Interviewer: What is the target?

Designer: A cyclase from Rhipicephalinae, a group of ticks, though the sequence may cover only one domain. The binder is a 68-residue minibinder.

Interviewer: The target sequence is: MVSEATHGGTHLDAPLHFHKGGWSVADIPIERLMYLPIAKLDIRSKAEADPNYSATVSDINDWESRHGRVPNGSYFILQTGQSRFWPNRTAYMGLDENGDRHFPSLSVEAATFLTTERNPYAMGLEGPSLDHFPGVSVHEILAAASVYSTEYLADLSLVPETGALGIVLPMRIPGASGAPVRLVATIP

The starting binder is: HLTEEQEKELEFIYAVADVIGDDIFGLSISTILYIRFDEEKNVIVFKAPGKPPVELTIEELIELVEKR

Structure prediction before any mutation:
Amino acid sequence: MVSEATHGGTHLDAPLHFHKGGWSVADIPIERLMYLPIAKLDIRSKAEADPNYSATVSDINDWESRHGRVPNGSYFILQTGQSRFWPNRTAYMGLDENGDRHFPSLSVEAATFLTTERNPYAMGLEGPSLDHFPGVSVHEILAAASVYSTEYLADLSLVPETGALGIVLPMRIPGASGAPVRLVATIP
Amino acid sequence: HLTEEQEKELEFIYAVADVIGDDIFGLSISTILYIRFDEEKNVIVFKAPGKPPVELTIEELIELVEKR
Repeated sequence: MVSEATHGGTHLDAPLHFHKGGWSVADIPIERLMYLPIAKLDIRSKAEADPNYSATVSDINDWESRHGRVPNGSYFILQTGQSRFWPNRTAYMGLDENGDRHFPSLSVEAATFLTTERNPYAMGLEGPSLDHFPGVSVHEILAAASVYSTEYLADLSLVPETGALGIVLPMRIPGASGAPVRLVATIP
Repeated sequence: HLTEEQEKELEFIYAVADVIGDDIFGLSISTILYIRFDEEKNVIVFKAPGKPPVELTIEELIELVEKR
């Protein structure tokens, strides 16, 4: 199934989706899918206090003070707690009476820092989007740096903040810019 | 641009994920699977949200994959 299902539920967005000339799903090199060191940034407390919270460079710096540098070639994932609302779409999207969406995500500054200073291979989110609506700036930054994204991740409570390896298994449909994806996390 | 060895590894990993996720846990393909090797028991421990853990030896896992 490759229709709209590739962008509903847990899915991968390949660089091609947001960057002309980027990799399609099938073009992503295998070394960027397999055995990625996971760096999980937990912003659940901040998201509870502010449903529009955007993870900052300061959040990443605090994480690194506890765990060391975000590894080169990492899978950086943002734990927001948003999966607790699934499958209630209104709650999951933080929809208000005007139809505007309110959910935690990643700041443009943090995406820029990671892609320019840490060289991750992938970024993931326990939630609907790495960008706040209506922007796509984070997605464009990632795609231009050949970083793919995985969104609508399920509960990440079993994934440690460091020490696990990720194996990212999209449906590898030729030419597709996005696909359903299964994540496997190795736990120490 | 996969080598022959990389293609074999990828096929095996996908097959393992399908056996564990679809056949054993009955989960959709858009899910998270957790694995851990338990060296004392010489088993691979598989977990998924809301499911009891499953333990398989490497030989049992290979057998399941090959029967699929």

Where do they meet?

Designer: A binder strand pairs with the target's backbone from Leu183 to Ile187, while the binder's first helix lies across target Ile30, Met34 and Leu169 and forms salt bridges with target Arg182. All structures and outcomes here are computed predictions, not measurements.

Interviewer: The starting design is our baseline. In its first helix, Ile13 rests against target Leu169. Which way does affinity move with Ile13Trp?

Designer: It is predicted to stay put, so the baseline stands. Tryptophan hydrogen-bonds to target Tyr35 and spreads over Ile167, Leu169 and Val184. Binder Ala17 gains a backbone hydrogen bond to target Arg182, but binder Thr31 loses its pairing with target Leu183. Gains and losses may cancel.

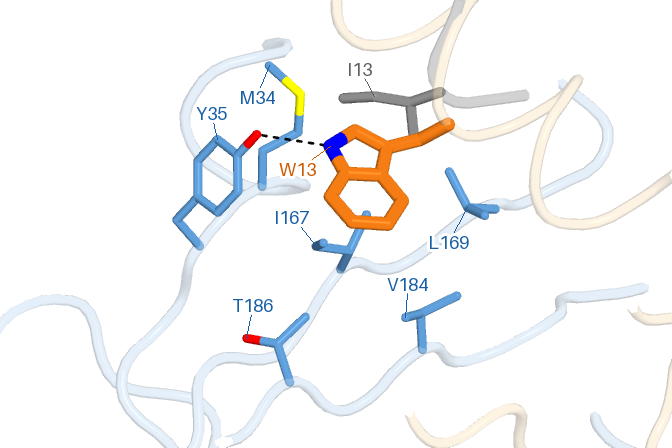
Ile13Trp near target Tyr35, Ile167, Leu169 and Val184, with the old side chain gray, the new one orange and target residues blue. Throughout, dashed lines are the polar contacts of just the one model drawn; the description keeps to bonds found in a majority of the models.

Interviewer: Ala17, in the same helix, only grazes target Leu169 and Arg182. Does Ala17Leu compromise recognition?

Designer: Yes, predicted recognition suffers, and we keep alanine. The candidate has no reliable modelled placement, so its contacts can't be read. Leucine may simply be too bulky there.

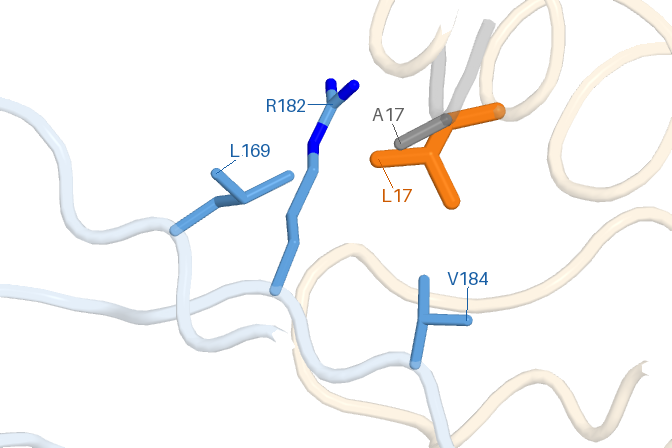
Ala17Leu beside target Leu169, Arg182 and Val184.

Interviewer: Further along that helix, Gly21 hardly reaches target Arg182. True or false: Gly21Ala would boost affinity.

Designer: False; computed affinity stays level, and the mutation isn't kept. The new methyl group meets Arg182, while binder Leu33 loses touch with it, perhaps an even exchange.

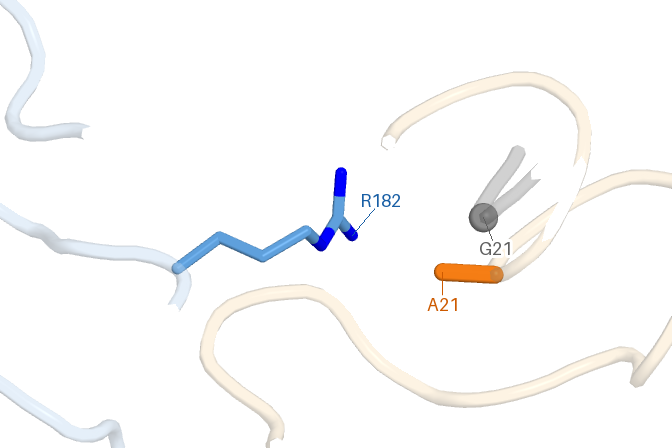
Gly21Ala next to target Arg182.

Interviewer: On the binder's strand, Leu33 touches target Arg182 and Val184 and pairs with the backbone of Leu183 and Ala185. Would Leu33Lys outcompete the baseline?

Designer: No, it would be expected to lose, so leucine stays. The backbone pairing survives, and binder Pro49 gains contact with target Asp155. But lysine puts a positive charge near Arg182 and gives up the hydrophobic packing, which probably accounts for the decline.

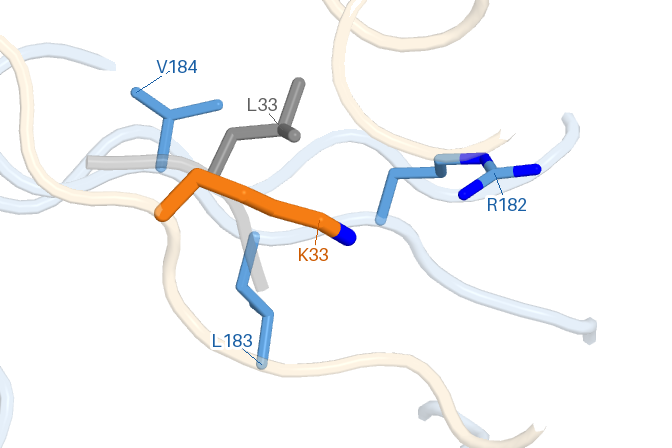
Leu33Lys with target Arg182, Leu183 and Val184.

Interviewer: Back to Gly21 and its faint contact with target Arg182. Is Gly21Val likely to strengthen binding?

Designer: Yes, the predicted gain is large, and this becomes the baseline. Valine leans against Arg182, while binder Leu33 loses that contact and binder Thr31 loses its pairing with target Leu183. A branched side chain may cover the arginine's hydrocarbon stem better than a methyl does. Still, alanine reaches the same residue without benefit, so the contacts don't explain the size of the gain.

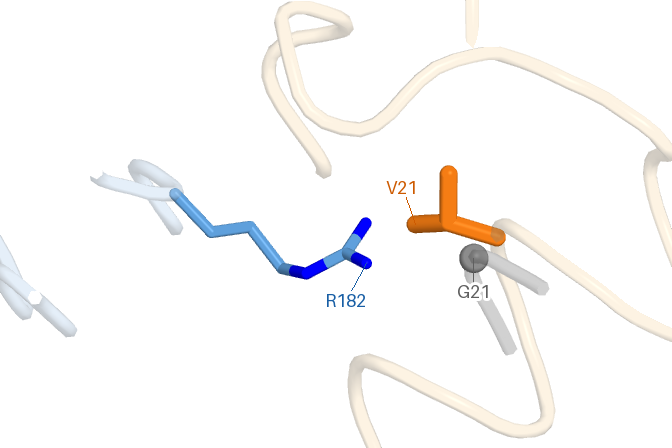
Gly21Val next to target Arg182.

Interviewer: The binder strand's Tyr34 lies against target Leu158, Val159, Ala185 and Ile187. Where does Tyr34Met take affinity?

Designer: Nowhere much in the prediction, so tyrosine remains. Methionine covers the same residues, suggesting that this hydrophobic patch doesn't require a ring. Elsewhere, the binder's helix gains contacts with target Arg172 and Arg182, while its loop and strand lose some with target Thr10, Ala154 and Val184.

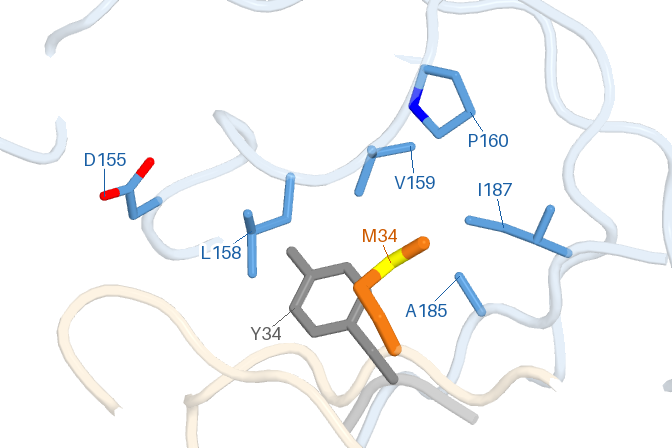
Tyr34Met among target Leu158, Val159, Ala185 and Ile187.

Interviewer: Ile29, in the binder loop before the strand, now sits against target Arg182. Does Ile29Val harm recognition?

Designer: Yes, modelled recognition is worse, and isoleucine stays. Valine is shorter by a carbon but still touches Arg182, so the contacts offer no clear explanation.

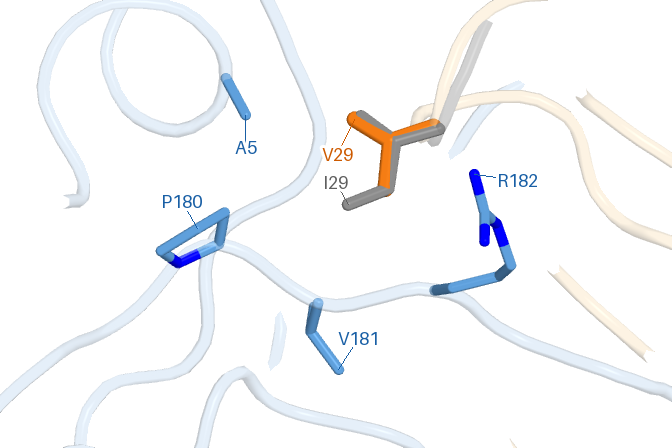
Ile29Val near target Pro180, Val181 and Arg182.

Interviewer: In another binder loop, Pro49 just brushes target Leu158. True or false: Pro49Leu would raise affinity.

Designer: True, predicted affinity goes up, and Leu49 joins Val21 in the baseline. Leucine settles against target Asp155 and Leu158, and binder Ile29 picks up target Pro180 and Val181. The longer nonpolar side chain probably covers surface that proline could scarcely reach.

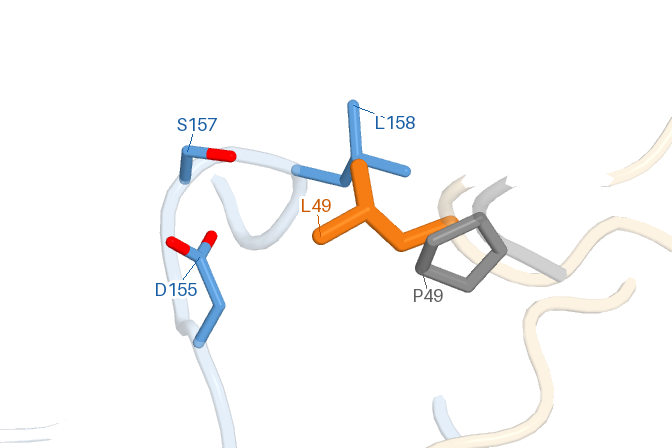
Pro49Leu beside target Asp155, Ser157 and Leu158.

Interviewer: Leu10, in the binder's first helix, contacts target Ile30, Met34 and Arg172. Would Leu10Tyr beat the baseline for the target?

Designer: Yes, it is expected to, and it is carried forward. Tyrosine lies against target Ile30, Leu33, Leu169, Pro170 and Arg172, and hydrogen-bonds to the Pro170 backbone. Binder Tyr14 gives up its own bond to Pro170 and now touches target Arg182, while binder Ile13 leaves target Leu169. A broad ring with a polar tip seems to suit a nonpolar pocket with an exposed backbone group.

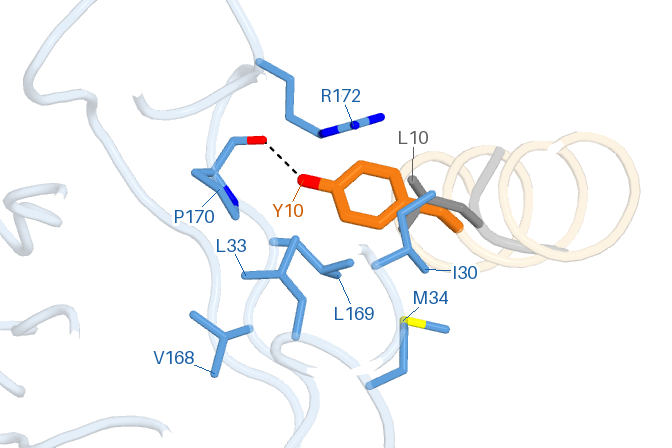
Leu10Tyr among target Ile30, Leu33, Leu169, Pro170 and Arg172.

Interviewer: Binder Ile13 now rests on target Ile167. Is Ile13Ala likely to tighten binding?

Designer: No, it is predicted to be neutral, and the baseline holds. Alanine touches target Leu169 instead. Since tryptophan also makes no difference on the earlier baseline, side-chain size seems to matter little here.

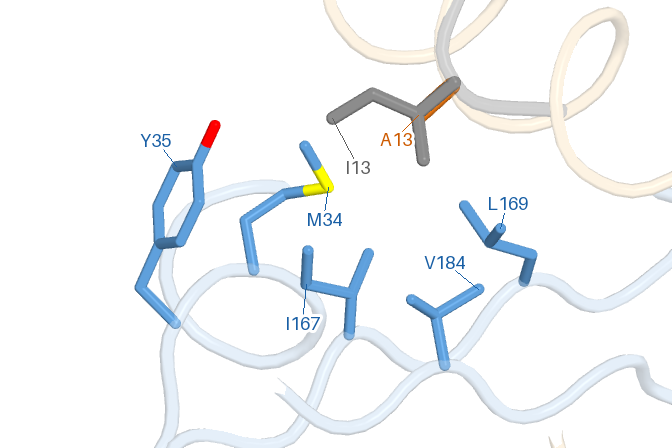
Ile13Ala near target Ile167, Leu169 and Val184.

Interviewer: Lys67, in the binder's second helix, has no lasting contact with the target. Which direction does affinity go with Lys67Ala?

Designer: Neither; computed affinity holds steady, and lysine stays. Alanine makes no stable contact either, as fits a position away from the interface.

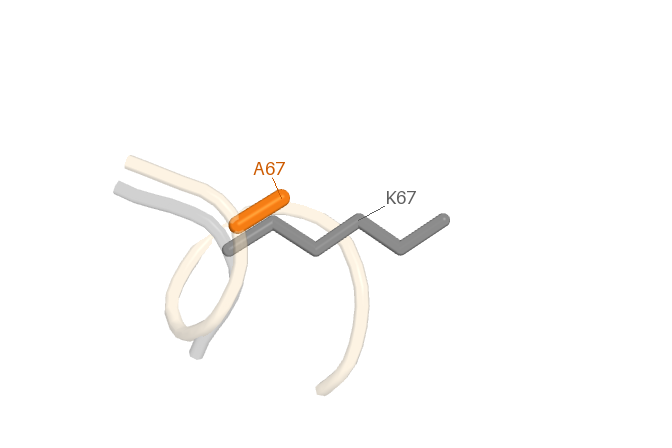
Lys67Ala, with no target residue close enough to be drawn.

Interviewer: Binder Tyr34 still covers target Leu158, Val159, Ala185 and Ile187. Does Tyr34Ile compromise recognition?

Designer: No, predicted recognition is unaffected, and we keep tyrosine. Isoleucine retains Leu158 and Ile187 but loses the others, while binder Ile32 gains target Leu156. As with methionine, a sizeable hydrophobic side chain appears sufficient.

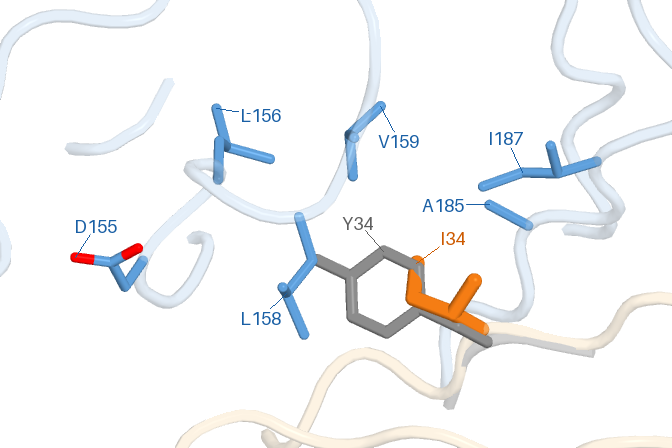
Tyr34Ile among target Leu156, Leu158, Val159, Ala185 and Ile187.

Interviewer: Binder Ile29 lies against target Arg182. True or false: Ile29Pro would improve affinity.

Designer: False; it stays level in the prediction, so nothing changes. Proline only skims target Val181 and Arg182, and binder Tyr14 loses its contact with Arg182. Lost bulk alone therefore can't explain valine's result. Proline might compensate by stiffening the loop, but the baselines also differ.

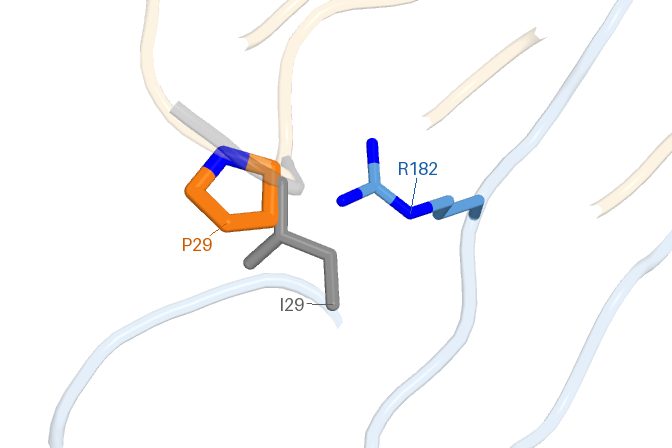
Ile29Pro next to target Arg182.

Interviewer: In that same loop, Ser28 has no persistent target contact in this baseline. Would Ser28Asp win out?

Designer: Plausibly not; they look evenly matched in the prediction, and serine stays. Aspartate finds no steady partner, so its charge presumably adds little. Binder Tyr10 gains contact with target Met34, without evident benefit.

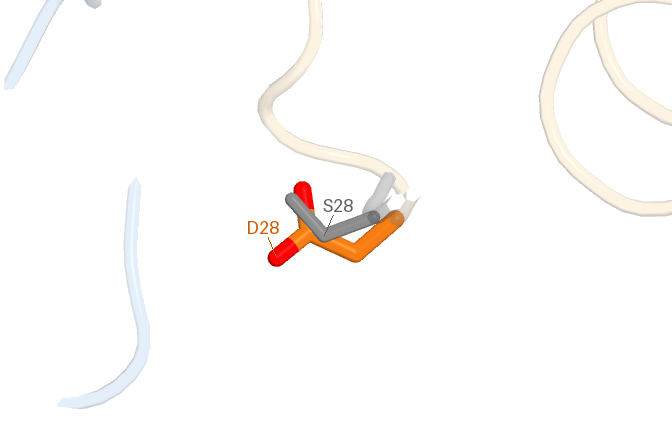
Ser28Asp, with no target residue near enough to be shown.

Interviewer: Nearby, binder Ser30 hydrogen-bonds to the backbone of target Thr10. Is Ser30Asn likely to strengthen binding?

Designer: No, the expected effect is neutral, and it isn't adopted. Asparagine keeps the bond and also nestles against Thr10. Either small polar side chain seems able to do the job.

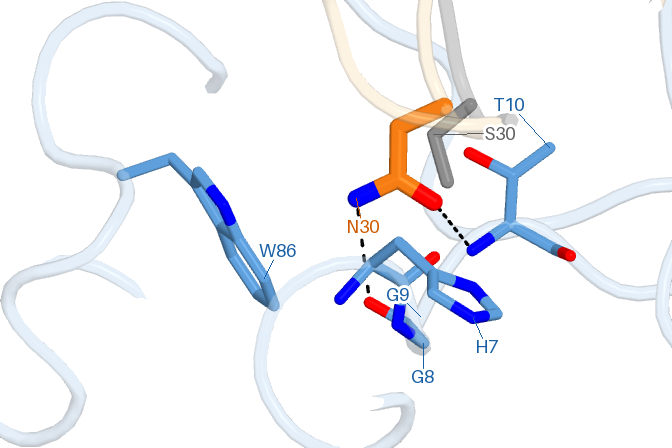
Ser30Asn near target Gly9, Thr10 and Trp86.

Interviewer: At the end of the binder's strand, Arg36 touches target Pro188. Which way does Arg36Trp move affinity?

Designer: Predicted affinity stays where it is, and so does the baseline. Tryptophan leans on target Ile187 instead, apparently trading one edge contact for another.

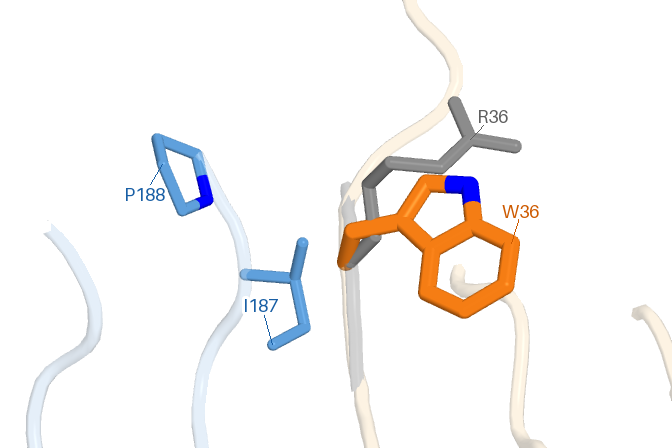
Arg36Trp beside target Ile187 and Pro188.

Interviewer: Which design comes out best overall?

Designer: The one carrying Gly21Val, Pro49Leu and Leu10Tyr. It is predicted to bind far better than the start, with a confidently modelled interface.

Its sequence is: HLTEEQEKEYEFIYAVADVIVDDIFGLSISTILYIRFDEEKNVIVFKALGKPPVELTIEELIELVEKR

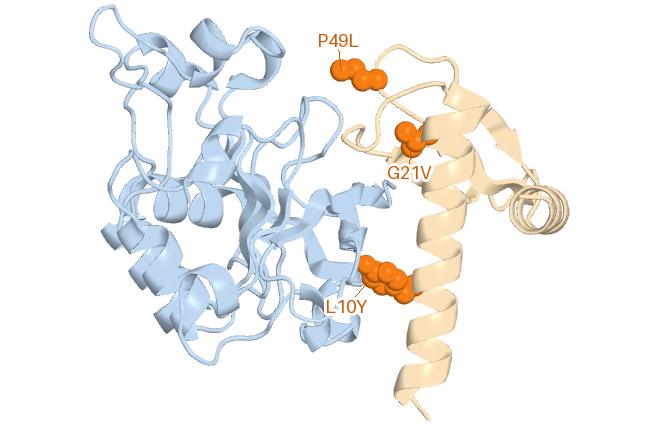
The final complex, with the target pale blue, the binder pale orange and the side chains that differ from the start as orange spheres.

Interviewer: So what does this target want from a binder?

Designer: The predictions favor a strand whose Leu33 and Ile35 pair with the backbone of target Leu183, Ala185 and Ile187, with a hydrophobic side chain at binder position 34. They favor tyrosine at binder position 10, bonded to target Pro170, and leucine at 49, against target Leu158.

Around target Arg182, the favored binder keeps Asp18 and Asp22 for salt bridges and has valine at 21. That valine gives the largest predicted gain, although its own contact isn't evident in the final model.

The changes tried at binder positions 13, 28, 30, 36 and 67 make little difference. The predictions argue against a positive charge at 33, a bulky leucine at 17 and valine at 29.